# Designing a minibinder against a Neobacillus GIY-YIG nuclease family protein

Target, the GIY-YIG nuclease family protein: MSNSFGNIDNIPSRDLPKKPGVYLLHDKKTGWIYVGGTKNIRSRISVHRSLLHRKKHTNNQLQKAYDKGELFVYVLVVLPSTETKTRIEEIEGYFIKAIPTLFAIDSINLRCND

Starting binder: MSEEELEELEELNAQNMEALTDLFFSQLKRLVKEKGLSKKEVKRKKRRFFRFLNKVADIIEDAIDEVAQ

Nothing here has been assayed: all structures and effects on binding are a model's predictions.

## Helix 1 and the target's hydrophobic face

The first mutant, L20F in binder helix 1, is a predicted gain over the start. Leucine reaches target Y74 and L76, whereas phenylalanine gives up Y74 and spans target L24, L76, F95, I99 and F103. The larger ring probably fills a hydrophobic hollow between the target's strands and helical residues. This mutant becomes the incumbent, the design on which further swaps are made.

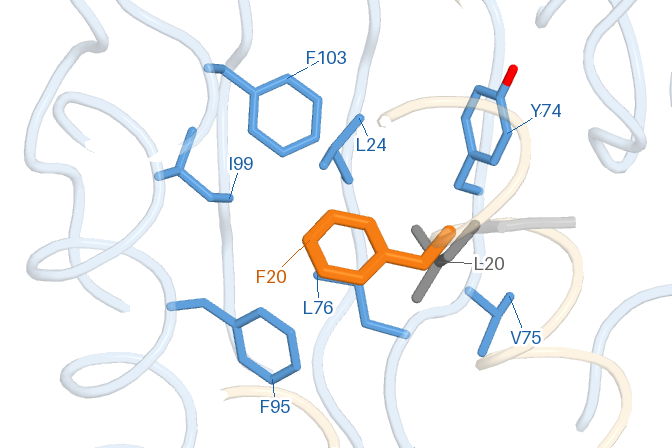
L20F beside target L24, L76, F95, I99 and F103, with the old side chain gray, the new one orange and target residues blue. The close-ups each come from a single predicted structure, whose polar contacts are dashed; some don't hold up in repeat predictions, and the text doesn't count them.

Combining N13R and F24S in helix 1 with R48Y and I60M in helix 2 gives a large predicted loss. The binder's N13 hydrogen-bonds to the backbone of target V78, but arginine finds no lasting partner, and serine barely reaches target F103, where the ring used to rest. Those losses may outweigh the new contacts of tyrosine with target L102 and methionine with target V78, though the pose also shifts.

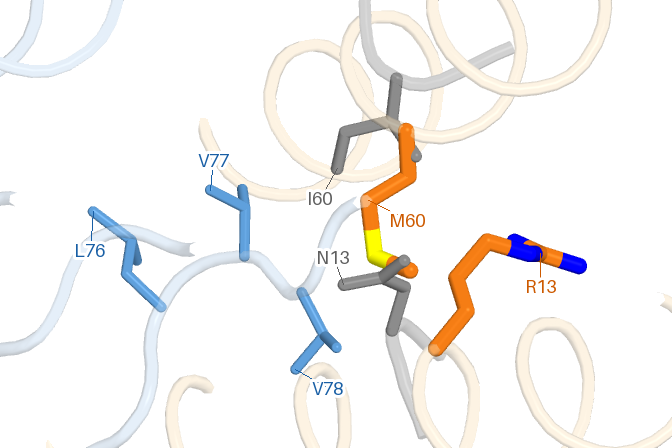
I60M and N13R near target L76, V77 and V78.

K29D, in helix 1, leaves the ranking essentially unchanged. Neither side chain holds a contact with the target, which probably explains why reversing the charge is tolerated. The incumbent keeps its lysine.

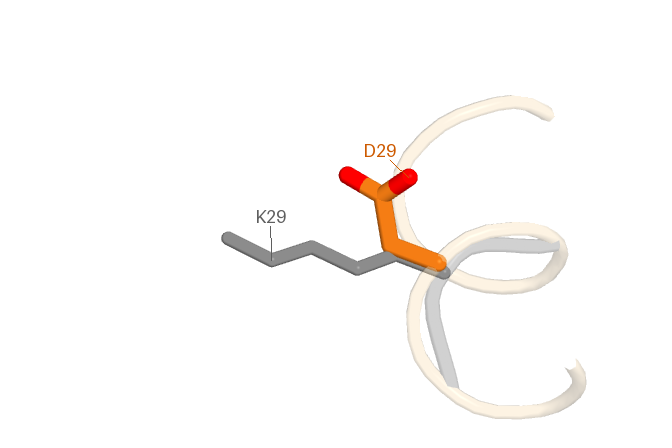
K29D, with no target residue near enough to draw.

With L9M and R30K in helix 1 and A63E and D65E in helix 2, the mutant ranks about level with the incumbent. Methionine keeps target K19, L79 and P80 but drops V78, and lysine loses arginine's hydrogen bond to the backbone of target T30. Binder E63 gains a salt bridge to target R87, albeit near the like-charged target E83, while position 65 stays uninvolved. These effects may cancel, and none of the swaps is kept.

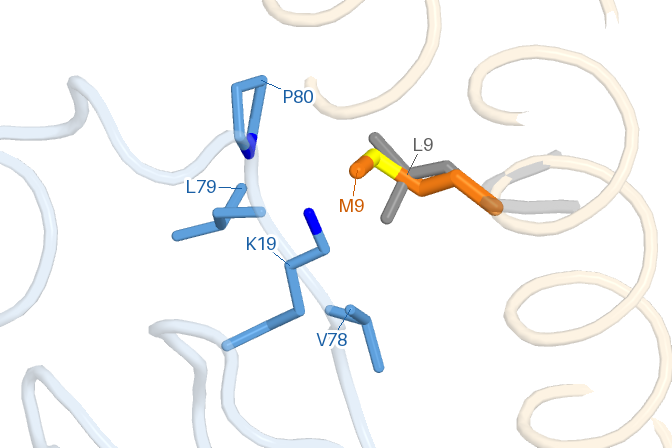
L9M alongside target K19, V78, L79 and P80.

## The middle of the interface and its rim

The mutant carrying L23K, F24W, F49P and I64L is expected to be a much weaker binder. In helix 1, L23 nestles among target L24, H26, Y74 and F103; lysine retains only F103, while the neighbouring tryptophan moves onto target L102 and the pose changes. A charge in a largely nonpolar site is one plausible cause, and proline, which tends to disrupt helices, may also strain helix 2.

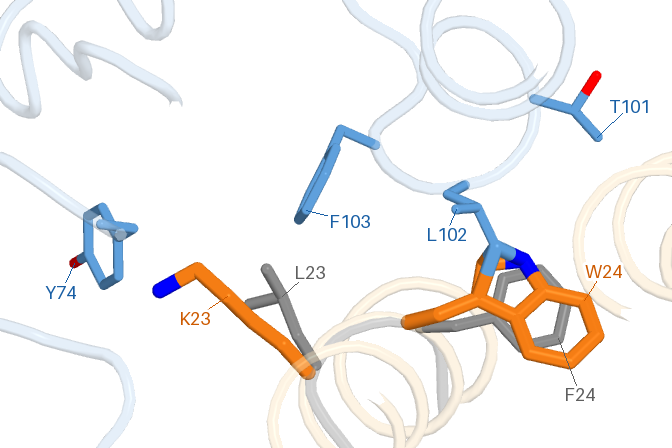
L23K and F24W near target Y74, L102 and F103, with the old binder laid onto the new pose.

F20V, R30L, I59W and E66Q together rank far lower. Valine holds only target L76 of the patch that phenylalanine covered, probably leaving the hollow underfilled. The binder also loses R30's hydrogen bond to target T30 and E66's salt bridge to target R87. Tryptophan extends from helix 2 to target F95 without rescuing the combination.

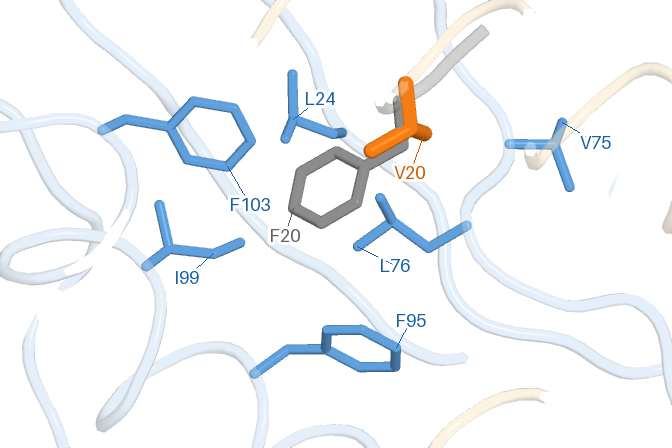
F20V facing target L24, L76, F95, I99 and F103.

S26E, in helix 1, makes no appreciable predicted difference. Serine has no stable partner, and the longer glutamate only grazes target H26, K28 and Y74. The position seems too peripheral for the added charge to count, and the incumbent stays.

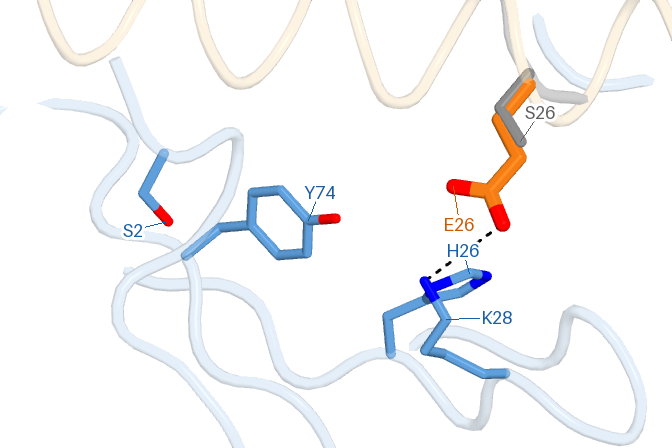
S26E near target S2, H26, K28 and Y74.

Making L9H, M17F, F20Q and I60T at once brings a large predicted loss. Glutamine hydrogen-bonds to the backbone of target L76 but abandons the rest of the hydrophobic hollow, likely a poor trade. Along the same helix, binder F17 loses methionine's contact with target L76, and H9 lets go of target K19 and P80, so position 20 cannot take all the blame.

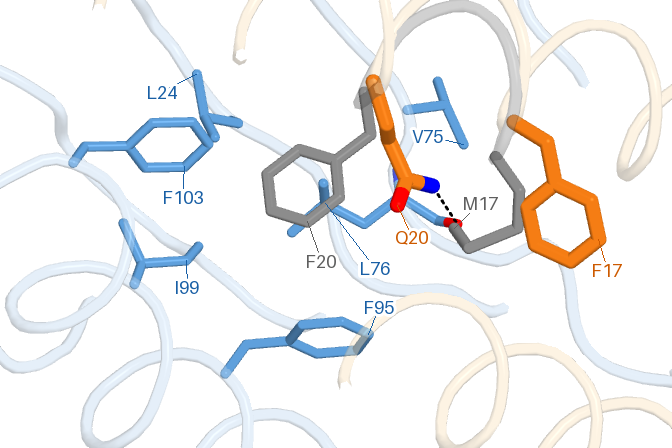
F20Q and M17F with target L24, L76, F95 and F103.

L23S, L31V, I60M and E66Q yield a mutant that ranks far below the incumbent. Serine forms a hydrogen bond to target Y74 but gives up leucine's contacts with target L24, H26 and F103. Valine falls short of target A104, and glutamine loses the salt bridge to target R87, while methionine stays against target V77. Here too, a new hydrogen bond seems insufficient to repay lost packing.

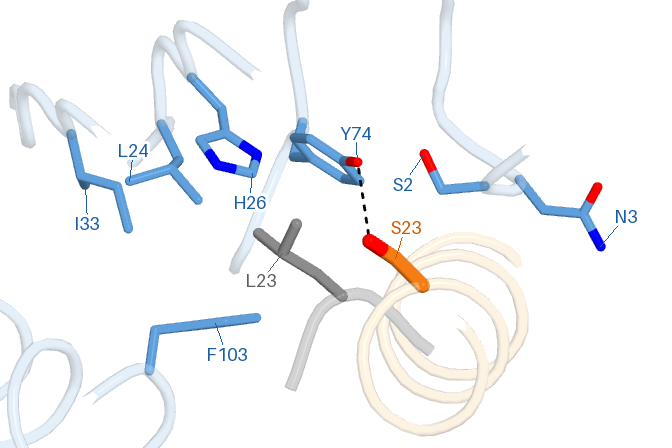
L23S among target L24, H26, Y74 and F103.

## The strand around target L76 and the helical patch beside it

For N16F, M17D, I60D and I64V, the prediction is much weaker binding. Phenylalanine trades target L76 for F5 and V78, but the aspartates only skim target L76 and V77, where methionine and isoleucine sat. Valine also loses target P80. Carboxylates are costly to strip of water, so they probably suit this nonpolar strand poorly.

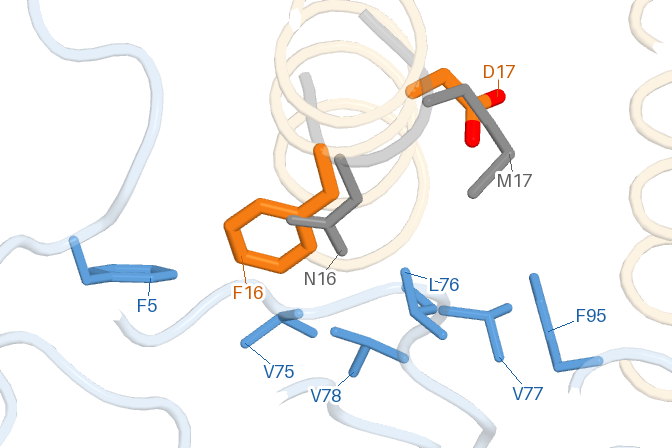
N16F and M17D by target F5 and V75 through V78.

The set M17W, A19D, F52Y and E66Q ranks far lower. Tryptophan fails to keep methionine's contact with target L76, aspartate exchanges target N3 and Y74 for S4, and the salt bridge to target R87 disappears. In helix 2, tyrosine keeps the same partners as phenylalanine, target Y94, F95, A98 and L102. The visible losses thus lie elsewhere, although a cost from its hydroxyl cannot be excluded.

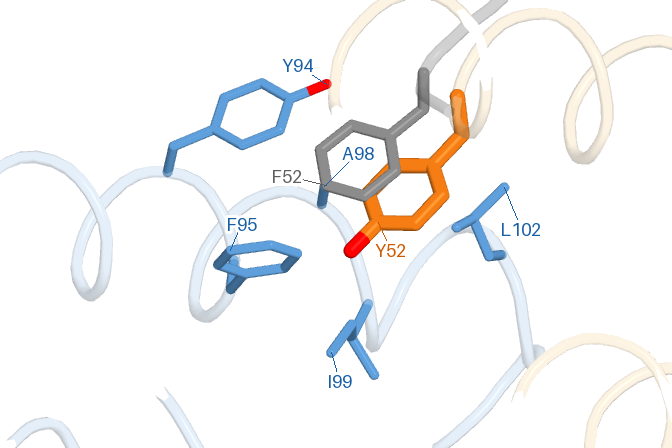
F52Y against target Y94, F95, A98, I99 and L102.

R48N, in helix 2, is predicted to be roughly neutral. Both side chains merely brush target L102, so there is apparently little to lose by shortening the residue and removing its charge. The swap is not carried forward.

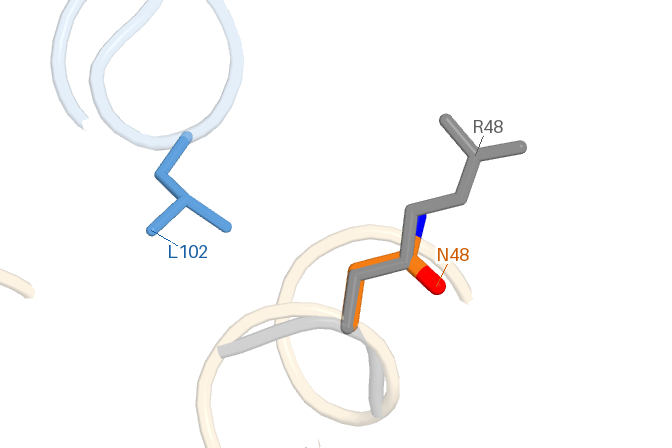
R48N next to target L102.

N13D, N16Q, L23I and I64V add up to a large predicted loss. The mutant cannot be placed reliably on the target, so there are no new contacts to explain the result. In the incumbent, N13 bonds to the backbone of target V78, N16 lies against target V75 and L76, and L23 sits by target Y74 and F103. Even chemically similar replacements may upset such a fit by changing length, branching or hydrogen-bond donation.

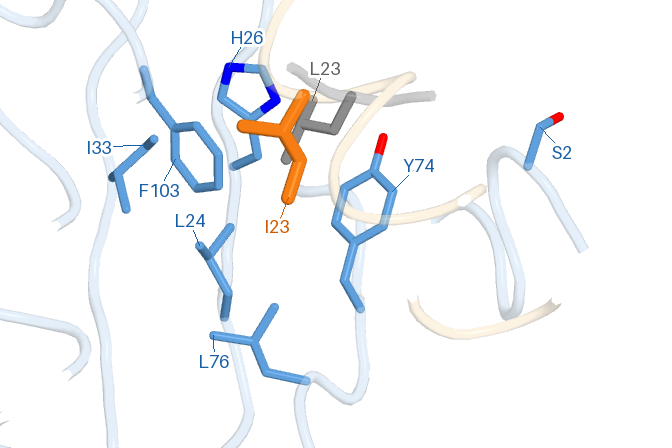
L23I with target L24, H26, Y74, L76 and F103.

With M17G, L23A, V56A and I60R, the binder is expected to be far weaker. Glycine loses target L76, and binder A23 keeps only target Y74. In helix 2, A56 still meets target F95 and R60 still meets target V77, but with less bulk in one case and a charge in the other. Thinner hydrophobic packing is a likely cause, despite new hydrogen bonds from binder E5 to target S81.

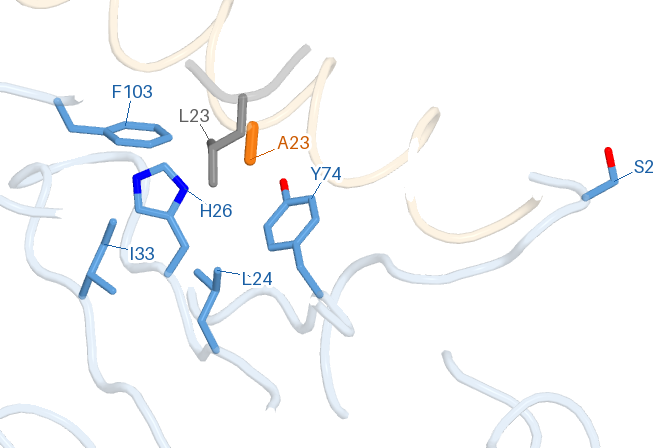
L23A near target L24, H26, Y74 and F103.

## The flanks near target P80 and F103

L6A, L9M and L12E in helix 1, joined by A63E in helix 2, produce a predicted gain, and all are kept in the new incumbent. Position 6 stays off the target, and methionine preserves leucine's contacts with target K19, V78, L79 and P80. Binder E12 now lightly touches target K19, a possible charge attraction. Binder E63 takes over the salt bridge to target R87 from E66, along with its proximity to target E83. L9M and A63E also appeared in a neutral mutant, so the accompanying swaps seem to matter, but none is isolated.

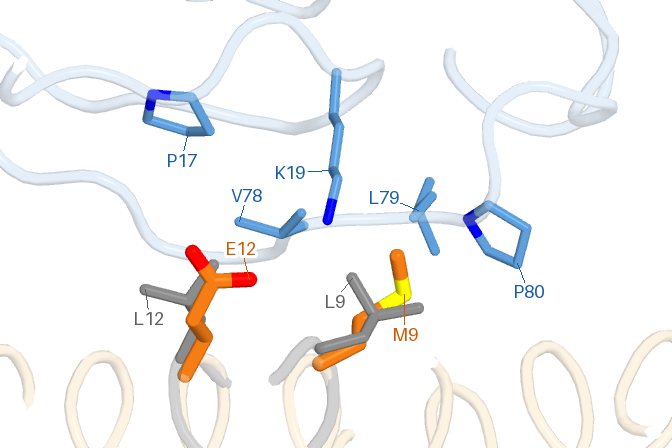
L9M and L12E beside target P17, K19, V78, L79 and P80.

On this incumbent, F24S, L31I, F49Y and I60F rank far lower. Serine retains target F103 but loses L102, isoleucine misses target A104, and binder F60 no longer holds target V77. Tyrosine stays on target L102. Lost nonpolar contact from both helices probably contributes, and the incumbent stands.

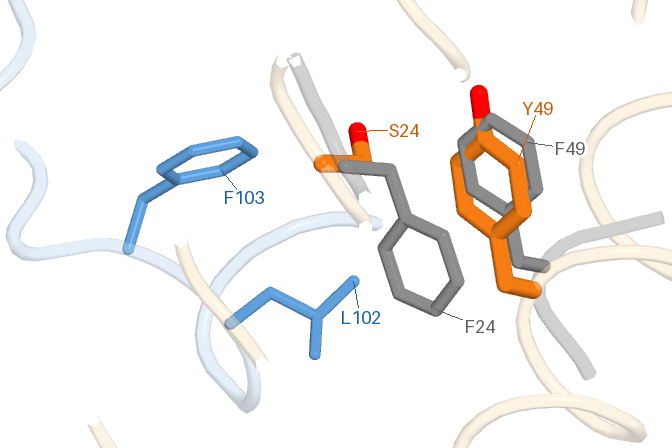
F24S and F49Y around target L102 and F103.

## The whole interface

The best design carries L20F plus L6A, L9M, L12E and A63E. It ranks far higher than the start, and its interface is predicted with confidence.

Final binder: MSEEEAEEMEEENAQNMEAFTDLFFSQLKRLVKEKGLSKKEVKRKKRRFFRFLNKVADIIEDEIDEVAQ

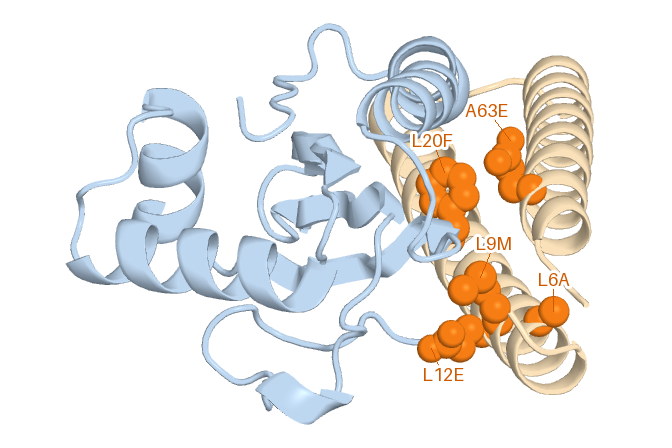
The final complex, with the target pale blue, the binder pale orange and side chains that differ from the start as orange spheres.

The predictions favor a broad hydrophobic surface centred on binder F20, the only beneficial swap tested alone, whose ring links target L24 and L76 with F95, I99 and F103. Around it, they favor keeping nonpolar M17, L23, F24 and L31 on helix 1, and F49, F52, V56 and I60 on helix 2. That advice rests on contacts and combined swaps, so each residue's share is uncertain.

Polar side chains fit around this core: binder N13 bonds to the backbone of target V78, and a glutamate at 63 or 66 pairs with target R87. Binder positions 26, 29 and 48 tolerate the swaps tried. The predictions argue against small or polar residues at 20 and 23, serine at 24, and charges at 17 or 60. Bulk alone is no remedy, since aromatic rings at 17 and 60 lose contacts that methionine and isoleucine hold.